The target is an FkbM-type methyltransferase domain-containing protein from Actinomycetes. The site lies near its N-terminus, on a helical stretch and the loop that follows, where leucines mix with polar and positively charged side chains.

Target sequence: MTRIREKLGHTLALAQSIGLSAALNLVGRRALGISRPVTVRCGPHRLTVRPADSDPFVLAQIFTEQEYDAHPFWSDRLNALAARVVAAGGVPVIIDAGANVGYSALYLADRFPDARILAVEPDAACVAMIERNCEANPRITPVHAALWSHGNGVNLQVDGEGSWANRVTDAGDTPSVTLEALLRQIPDAVPFVLKLDIEGAESQVCQSSSDAVASFACIMIEPHDWMLPGSGGLAPLYDAVAGKKMDTLIRDETLMLFDCAMTEDLAPTAASAR

The starting design, a 70-residue minibinder: MEKKYKLGGKEMTAEELLEKLKEELPNVDPEHIEDLFDFMLAVGEAVNGEVTDRVVQEMFKNVEEFKKDV

Folding the sequences together gives this model.
Amino acid sequence: MTRIREKLGHTLALAQSIGLSAALNLVGRRALGISRPVTVRCGPHRLTVRPADSDPFVLAQIFTEQEYDAHPFWSDRLNALAARVVAAGGVPVIIDAGANVGYSALYLADRFPDARILAVEPDAACVAMIERNCEANPRITPVHAALWSHGNGVNLQVDGEGSWANRVTDAGDTPSVTLEALLRQIPDAVPFVLKLDIEGAESQVCQSSSDAVASFACIMIEPHDWMLPGSGGLAPLYDAVAGKKMDTLIRDETLMLFDCAMTEDLAPTAASAR
Amino acid sequence: MEKKYKLGGKEMTAEELLEKLKEELPNVDPEHIEDLFDFMLAVGEAVNGEVTDRVVQEMFKNVEEFKKDV
């Protein structure tokens, strides 16, 4: 009973973004144990979806539930800021950490047309999916790495409890990269949007790169404290942005912080009447 | 007495459609086919308050693709 209702809800959510036929196809393939990827149309995008993996749920989360929607007030102000950065010769940069299969990078690219996006993902199979899904968009660059406190590589353990960050050990075969090194990859980069969905590594990144984190106009972070109660996982984020005037928006499981001072002079001016 | 659905110019009951679905997917566990069929009917009810010929037609269209992969 509960399983049928959950599957029905998921199918209807998918259908809102890809249509009923494609939603039934994906759910049917999953139910029959068919893992072969399929291509679906989602707005302007052609997405490759692995029916037996998390891909259909990620698709619905991003495009139907719109987890990264900053609402029109902040989306409009952020786009005005990006335009100002471009006019000054800079490049607004989005760091999409935990980019998974590239759907979030595509969503953010649609919402912020002036931005370059670095889609950072430690899992090689997911990076291959980012490459496939994002190949038509030259503003999106896949980065096969774990966002971390250093660039010397890490080990990621796939089982265990809590966040993958608790299972990370130094000196491993998975590439790692610092936030600062990512920004240096783009000439004239201006920190614009930082999305952190990296399964508990958020604390380490916010602690080790606090100035860089605080330099972003918008921070979108999925807290993972529920996996490790008592850890205070977001304390380094709060420390990094302490004393800044920040608006907060919560959307599903994502906490969004907006730097009010950076956009204060971008409020709508008085009507052109005088 | 039972509702019939159009598929390929023929009218069929739900029971006839399920048997046809099992015939089209002979290598799949019949219980999984029954579960998929019940789920697809539930989708039709949720969308329109009843299962329509279109939902049934979409189901069997997808089966042609599934046959290549099962």

All structures and outcomes here are computed predictions, and none has been measured. Each mutant is made from, and compared with, the best design so far, called the reference. Mutations are always in the binder.

## Phe66Asn

What would you expect Phe66Asn to do to the strength of binding, if anything?

It is predicted to weaken it greatly. In the starting design, Phe66 on the binder's third helix lies against target Asn25, Gly28, Arg29, Leu32 and Ile34. The mutant cannot be placed reliably on the target, plausibly because a short, polar amide cannot cover the surface that the ring does.

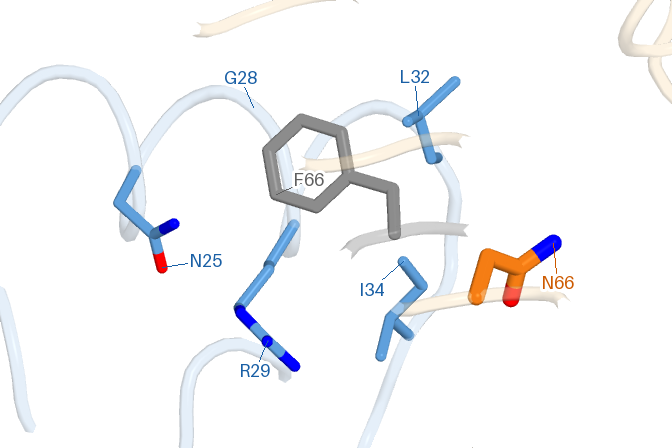
Phe66Asn, with the old side chain in gray, the new one in orange, and target Asn25, Gly28, Arg29, Leu32 and Ile34 in blue. Throughout, dashed lines are the polar contacts of just the one model drawn; the discussion ignores those that don't recur across predictions.

## Phe39Trp/Val70Glu

Can Phe39Trp/Val70Glu be regarded as beneficial for engaging the target?

No, it is modelled as detrimental. Phe39, on the binder's second helix, contacts target Lys7, Leu8, Thr11 and Val27, while the binder's last residue, Val70, rests on target Ile34. The mutant's binding mode is uncertain. Tryptophan may be too bulky, or glutamate may suit a nonpolar neighbor poorly, but the two effects cannot be separated.

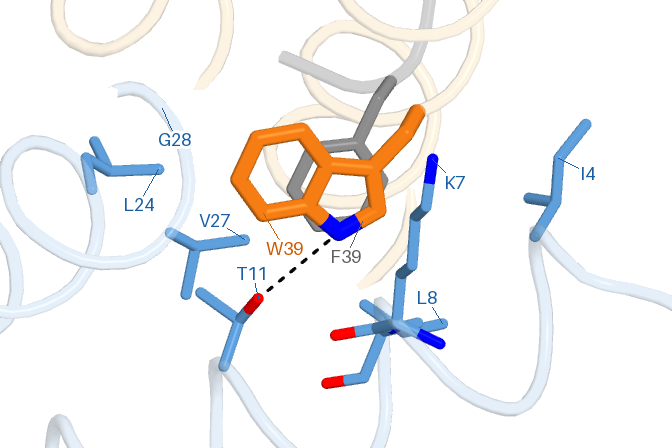
Phe39Trp among target residues including Lys7, Leu8, Thr11 and Val27.

## Phe66His

Briefly, what does Phe66His do to binding?

It severely impairs predicted binding, and no dependable model of the complex emerges. Histidine keeps an aromatic ring, but a smaller and more polar one, which probably makes a poor partner for target Leu32 and Ile34.

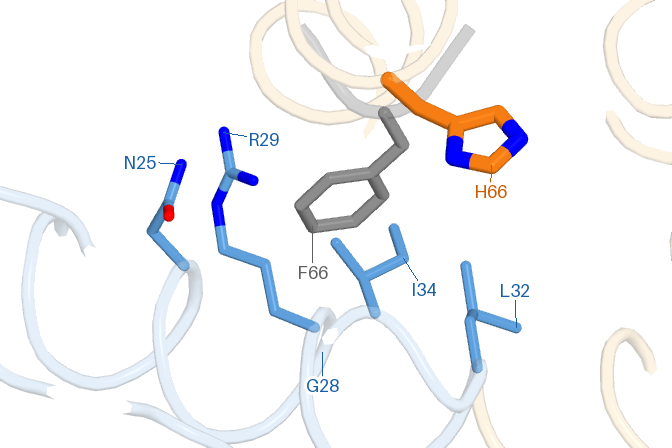
Phe66His laid onto the reference pose, with target Asn25, Gly28, Arg29, Leu32 and Ile34.

## Leu25Asp

What happens to binding in the Leu25Asp mutant?

It is expected to fall sharply. Leu25, in a binder loop, only grazes target Leu32, and the mutant has no trustworthy pose. So light a contact does not explain so large a loss. One possibility is that a charge here disturbs the binder's own packing.

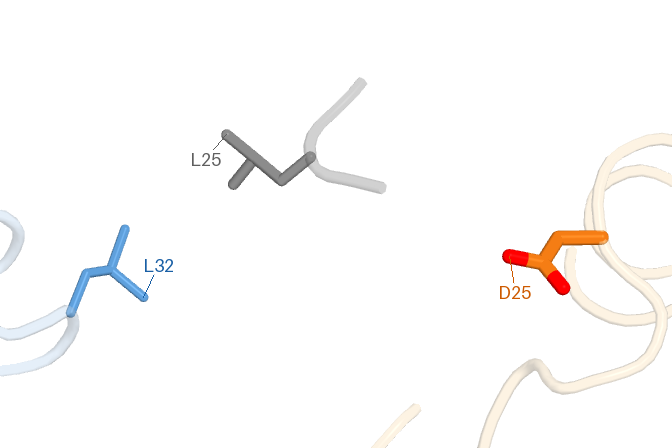
Leu25Asp laid onto the reference pose, beside target Leu32.

## Glu65Lys

I need a binder at least as good as the reference. Does Glu65Lys clear that bar?

No, its predicted binding falls short. Glu65, on the binder's third helix, forms a hydrogen bond with target Asn25 and a salt bridge with target Arg29. Where the lysine would sit is unclear, but reversing the charge presumably turns attraction to the arginine into repulsion.

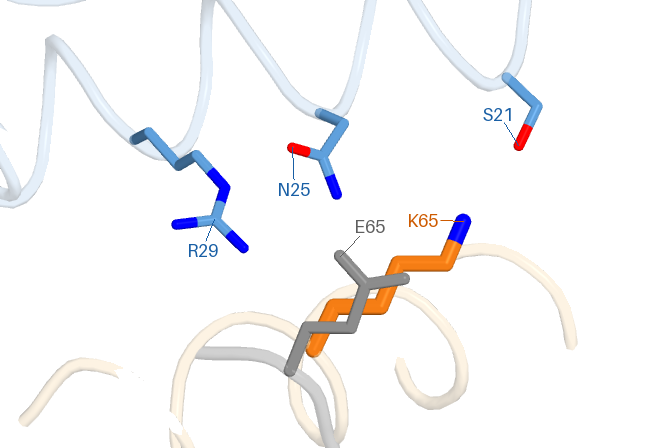
Glu65Lys with target Ser21, Asn25 and Arg29.

## Asn62Ile/Phe66Glu/Asp69Trp

How would you expect Asn62Ile/Phe66Glu/Asp69Trp to affect binding strength?

The prediction is that it weakens it. In the reference, binder Asn62 hydrogen-bonds to target Asn25, and binder Asp69 forms salt bridges with target Arg29 and Arg36. The mutant gives up both polar groups along with the ring at position 66, and its placement is unresolved. No single mutation can be blamed, and the contacts do not explain why the loss is milder than with Phe66Asn or Phe66His.

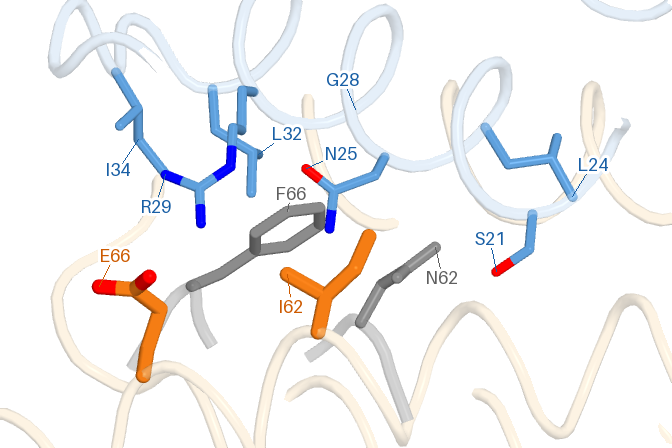
Phe66Glu and Asn62Ile laid onto the reference pose, with target residues including Asn25, Arg29, Leu32 and Ile34.

## Phe66Ser

Is Phe66Ser beneficial for engagement of the target?

No, it is computed to be highly detrimental. No convincing bound arrangement is found. Serine is small and polar, and would likely leave bare the patch that phenylalanine covers between target Asn25 and Ile34.

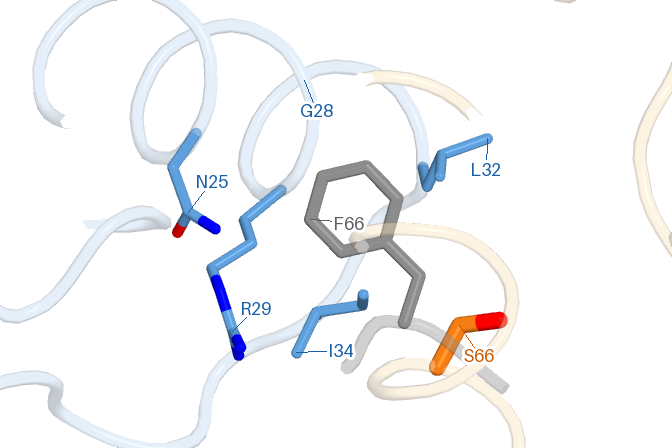
Phe66Ser with target Asn25, Gly28, Arg29, Leu32 and Ile34.

## Phe66Gln

In short, how does Phe66Gln affect binding?

It badly impairs modelled binding, again leaving the pose in doubt. Glutamine reaches farther than serine or asparagine, but length seems no substitute for a broad nonpolar face over target Gly28 and Leu32. The starting design remains the reference.

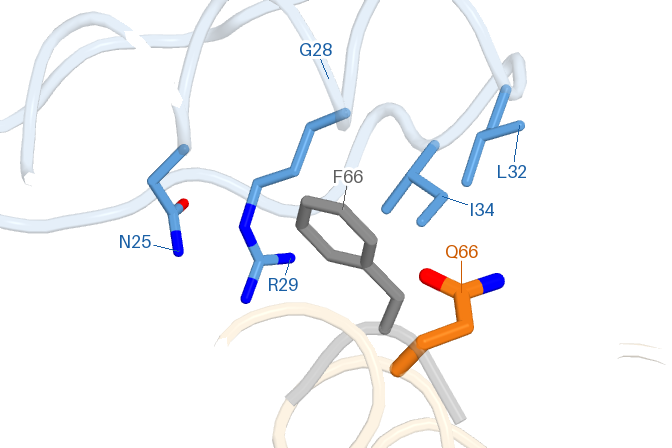
Phe66Gln laid onto the reference pose, with target Asn25, Gly28, Arg29, Leu32 and Ile34.

## Phe66Trp

What happens to binding with Phe66Trp?

It is predicted to go up, and this mutant becomes the reference. Tryptophan keeps all of phenylalanine's packing partners and adds a hydrogen bond to target Asn25, while binder Asn62 and Glu65 lose theirs to that residue. Binder Val55 also settles against target Leu24, and binder Glu58 against target Ser21. Because target Gly28 has no side chain, it probably leaves a hollow that a large, mostly nonpolar ring fills well.

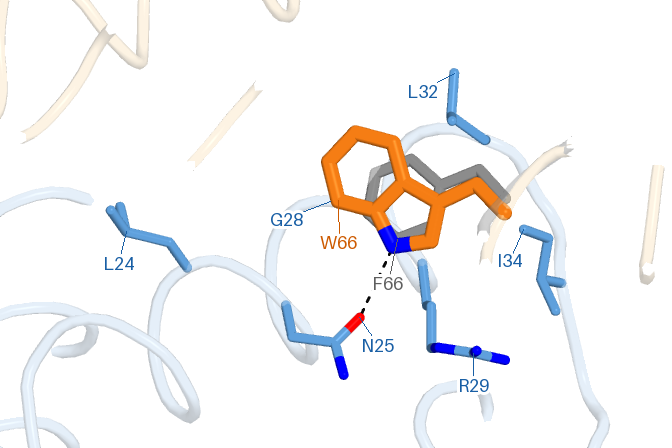
Phe66Trp with target Leu24, Asn25, Gly28, Arg29, Leu32 and Ile34.

## His32Lys

Does His32Lys give a binder at least as good as the reference?

Yes, it surpasses it in predicted binding and is carried forward with Trp66. His32, on the binder's second helix, has no lasting contact with the target, and the lysine only brushes target Ala31. These contacts do not account for the gain.

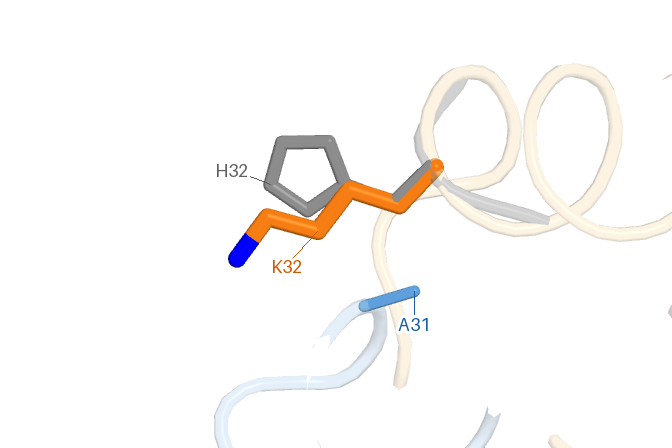
His32Lys beside target Ala31.

## Leu36Tyr/Val55Phe/Trp66Phe

What, if anything, should Leu36Tyr/Val55Phe/Trp66Phe do to binding strength?

It is expected to strengthen it, and all three mutations enter the reference. On the binder's second helix, Tyr36 keeps leucine's contacts with target Gly28 and Leu32 and extends to Ala31. On the third, Phe55 meets target Leu24 as valine does, and Phe66 covers the same patch as tryptophan without its hydrogen bond.

Elsewhere, binder Leu25 and Val28 close in on target Leu32, and binder Val47 on target Leu20. Binder Val43, Glu58 and Asp69 respectively lose packing with target Thr11, a hydrogen bond to Ser21 and packing with Ile34. Broader nonpolar coverage may explain the gain, but no mutation is isolated, so this does not show that phenylalanine beats tryptophan at position 66.

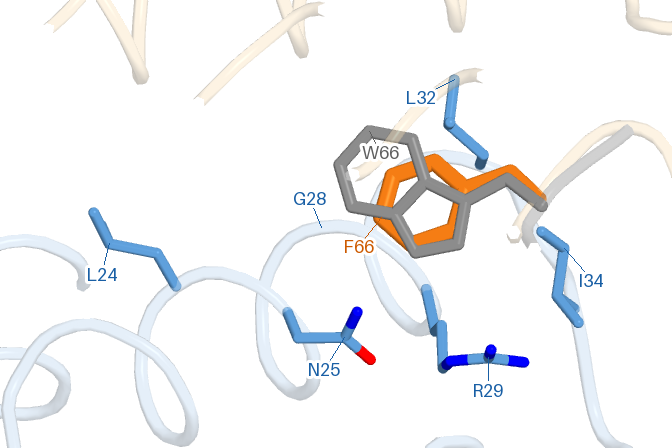
Trp66Phe with target Leu24, Asn25, Gly28, Arg29, Leu32 and Ile34.

## Phe66Glu

Can Phe66Glu on its own be counted as beneficial?

No, it is very detrimental to predicted binding, so Phe66 stays. Glutamate still lies against target Arg29 but loses the ring's contacts with Asn25, Gly28, Leu32 and Ile34. Binder Glu58 regains its hydrogen bond to target Ser21, which does not make up the difference. Even beside an arginine, this position appears to need nonpolar bulk more than a complementary charge.

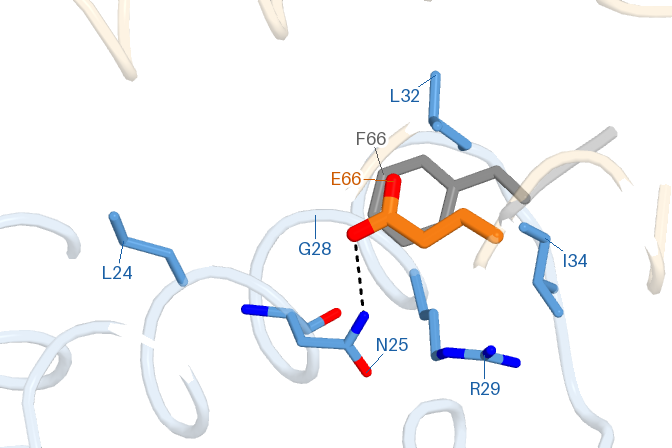
Phe66Glu with target Leu24, Asn25, Gly28, Arg29, Leu32 and Ile34.

## Lys32Ala

Briefly, what does Lys32Ala mean for binding?

It has essentially no predicted effect, and the reference keeps Lys32. The lysine skims target Ala31, Leu32 and Gly33, and alanine still skims the first two. This suggests that the earlier gain from His32Lys owes more to removing histidine than to adding a positive charge.

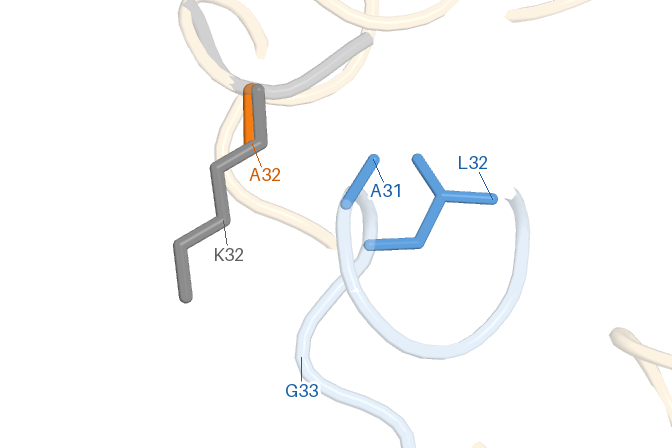
Lys32Ala with target Ala31, Leu32 and Gly33.

## Phe39Leu/Arg54Glu

What becomes of binding in the Phe39Leu/Arg54Glu mutant?

It is computed to rise, and both mutations are kept. Binder Leu39 retains contact with target Lys7 and Val27 but gives up Leu8. Binder Lys32 and Val43 now rest against target Leu32 and Thr11 respectively, and binder Glu58 hydrogen-bonds to target Ser21, while binder Val28 leaves target Leu32.

Position 54, on the binder's third helix, makes no consistent target contact before or after. The smaller leucine may let the helices seat better, or glutamate may favor this positively charged site from a distance. Either could be responsible.

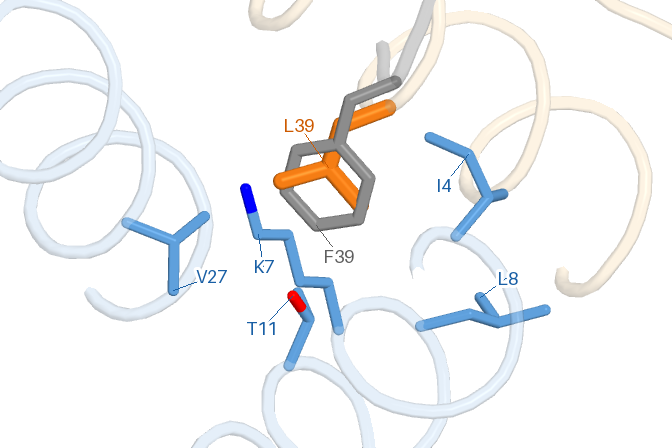
Phe39Leu with target Ile4, Lys7, Leu8, Thr11 and Val27.

## Val70Trp

If the bar is binding at least as well as the reference, does Val70Trp clear it?

Yes, it roughly matches it in the predictions, though the reference keeps Val70. Tryptophan at the binder's tip leans on target Ile34 just as valine does, and binder Lys32 loses its packing against target Leu32. The extra bulk finds no new partner.

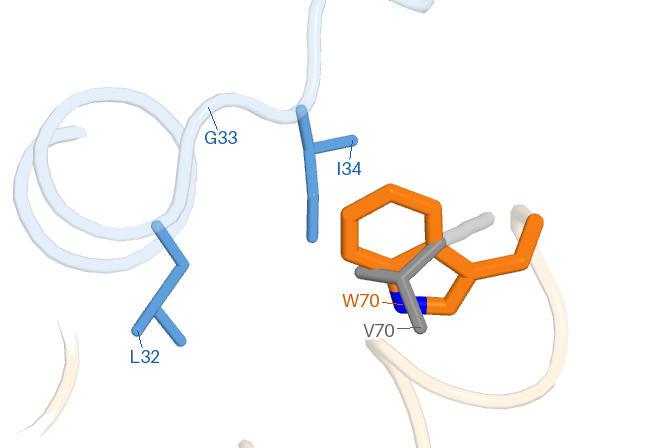
Val70Trp with target Leu32, Gly33 and Ile34.

## What does this target want from a binder?

The best design overall is the Phe39Leu/Arg54Glu mutant. It differs from the start by His32Lys/Leu36Tyr/Phe39Leu/Arg54Glu/Val55Phe, has a confidently modelled interface and is predicted to bind far better.

Its sequence: MEKKYKLGGKEMTAEELLEKLKEELPNVDPEKIEDYFDLMLAVGEAVNGEVTDEFVQEMFKNVEEFKKDV

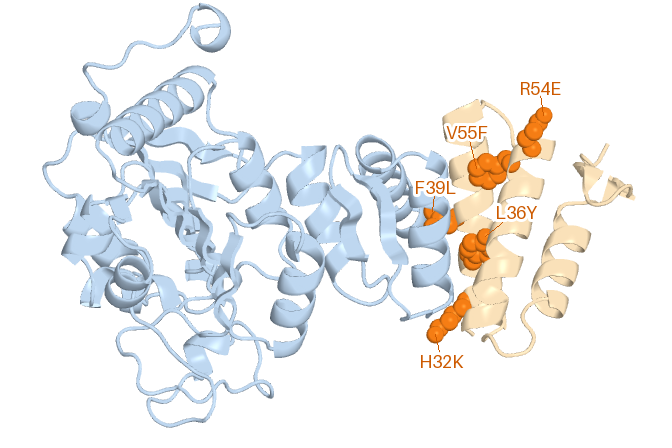
The whole final complex, with the target in pale blue, the binder in pale orange and the side chains that differ from the start as orange spheres.

Most clearly, the predictions favor a large hydrophobic aromatic, phenylalanine or tryptophan, at binder position 66, over target Gly28 and against Leu32 and Ile34. Around it they favor a broad nonpolar face. Binder Leu25 and Tyr36 meet target Leu32, while binder Leu39, Met40, Val43, Ala46, Val47 and Phe55 together cover target Leu8, Leu20, Leu24 and Val27. Support for binder Tyr36, Leu39 and Phe55 comes only from combined mutations, and positions 40, 43, 46 and 47 are never varied.

Along the polar edge, the favored design sets the binder's acidic Glu65 and Asp69 against target Arg29 and Arg36, with binder Glu58 and Asn62 hydrogen-bonding to target Ser21 and Asn25. Of these binder residues, only Glu65 is tested alone. The periphery is more forgiving, accepting lysine or alanine at binder position 32 and valine or tryptophan at 70. The predictions argue against small or polar side chains at binder position 66, histidine included, as well as aspartate at 25, lysine at 65, and the pairing of Trp39 with Glu70.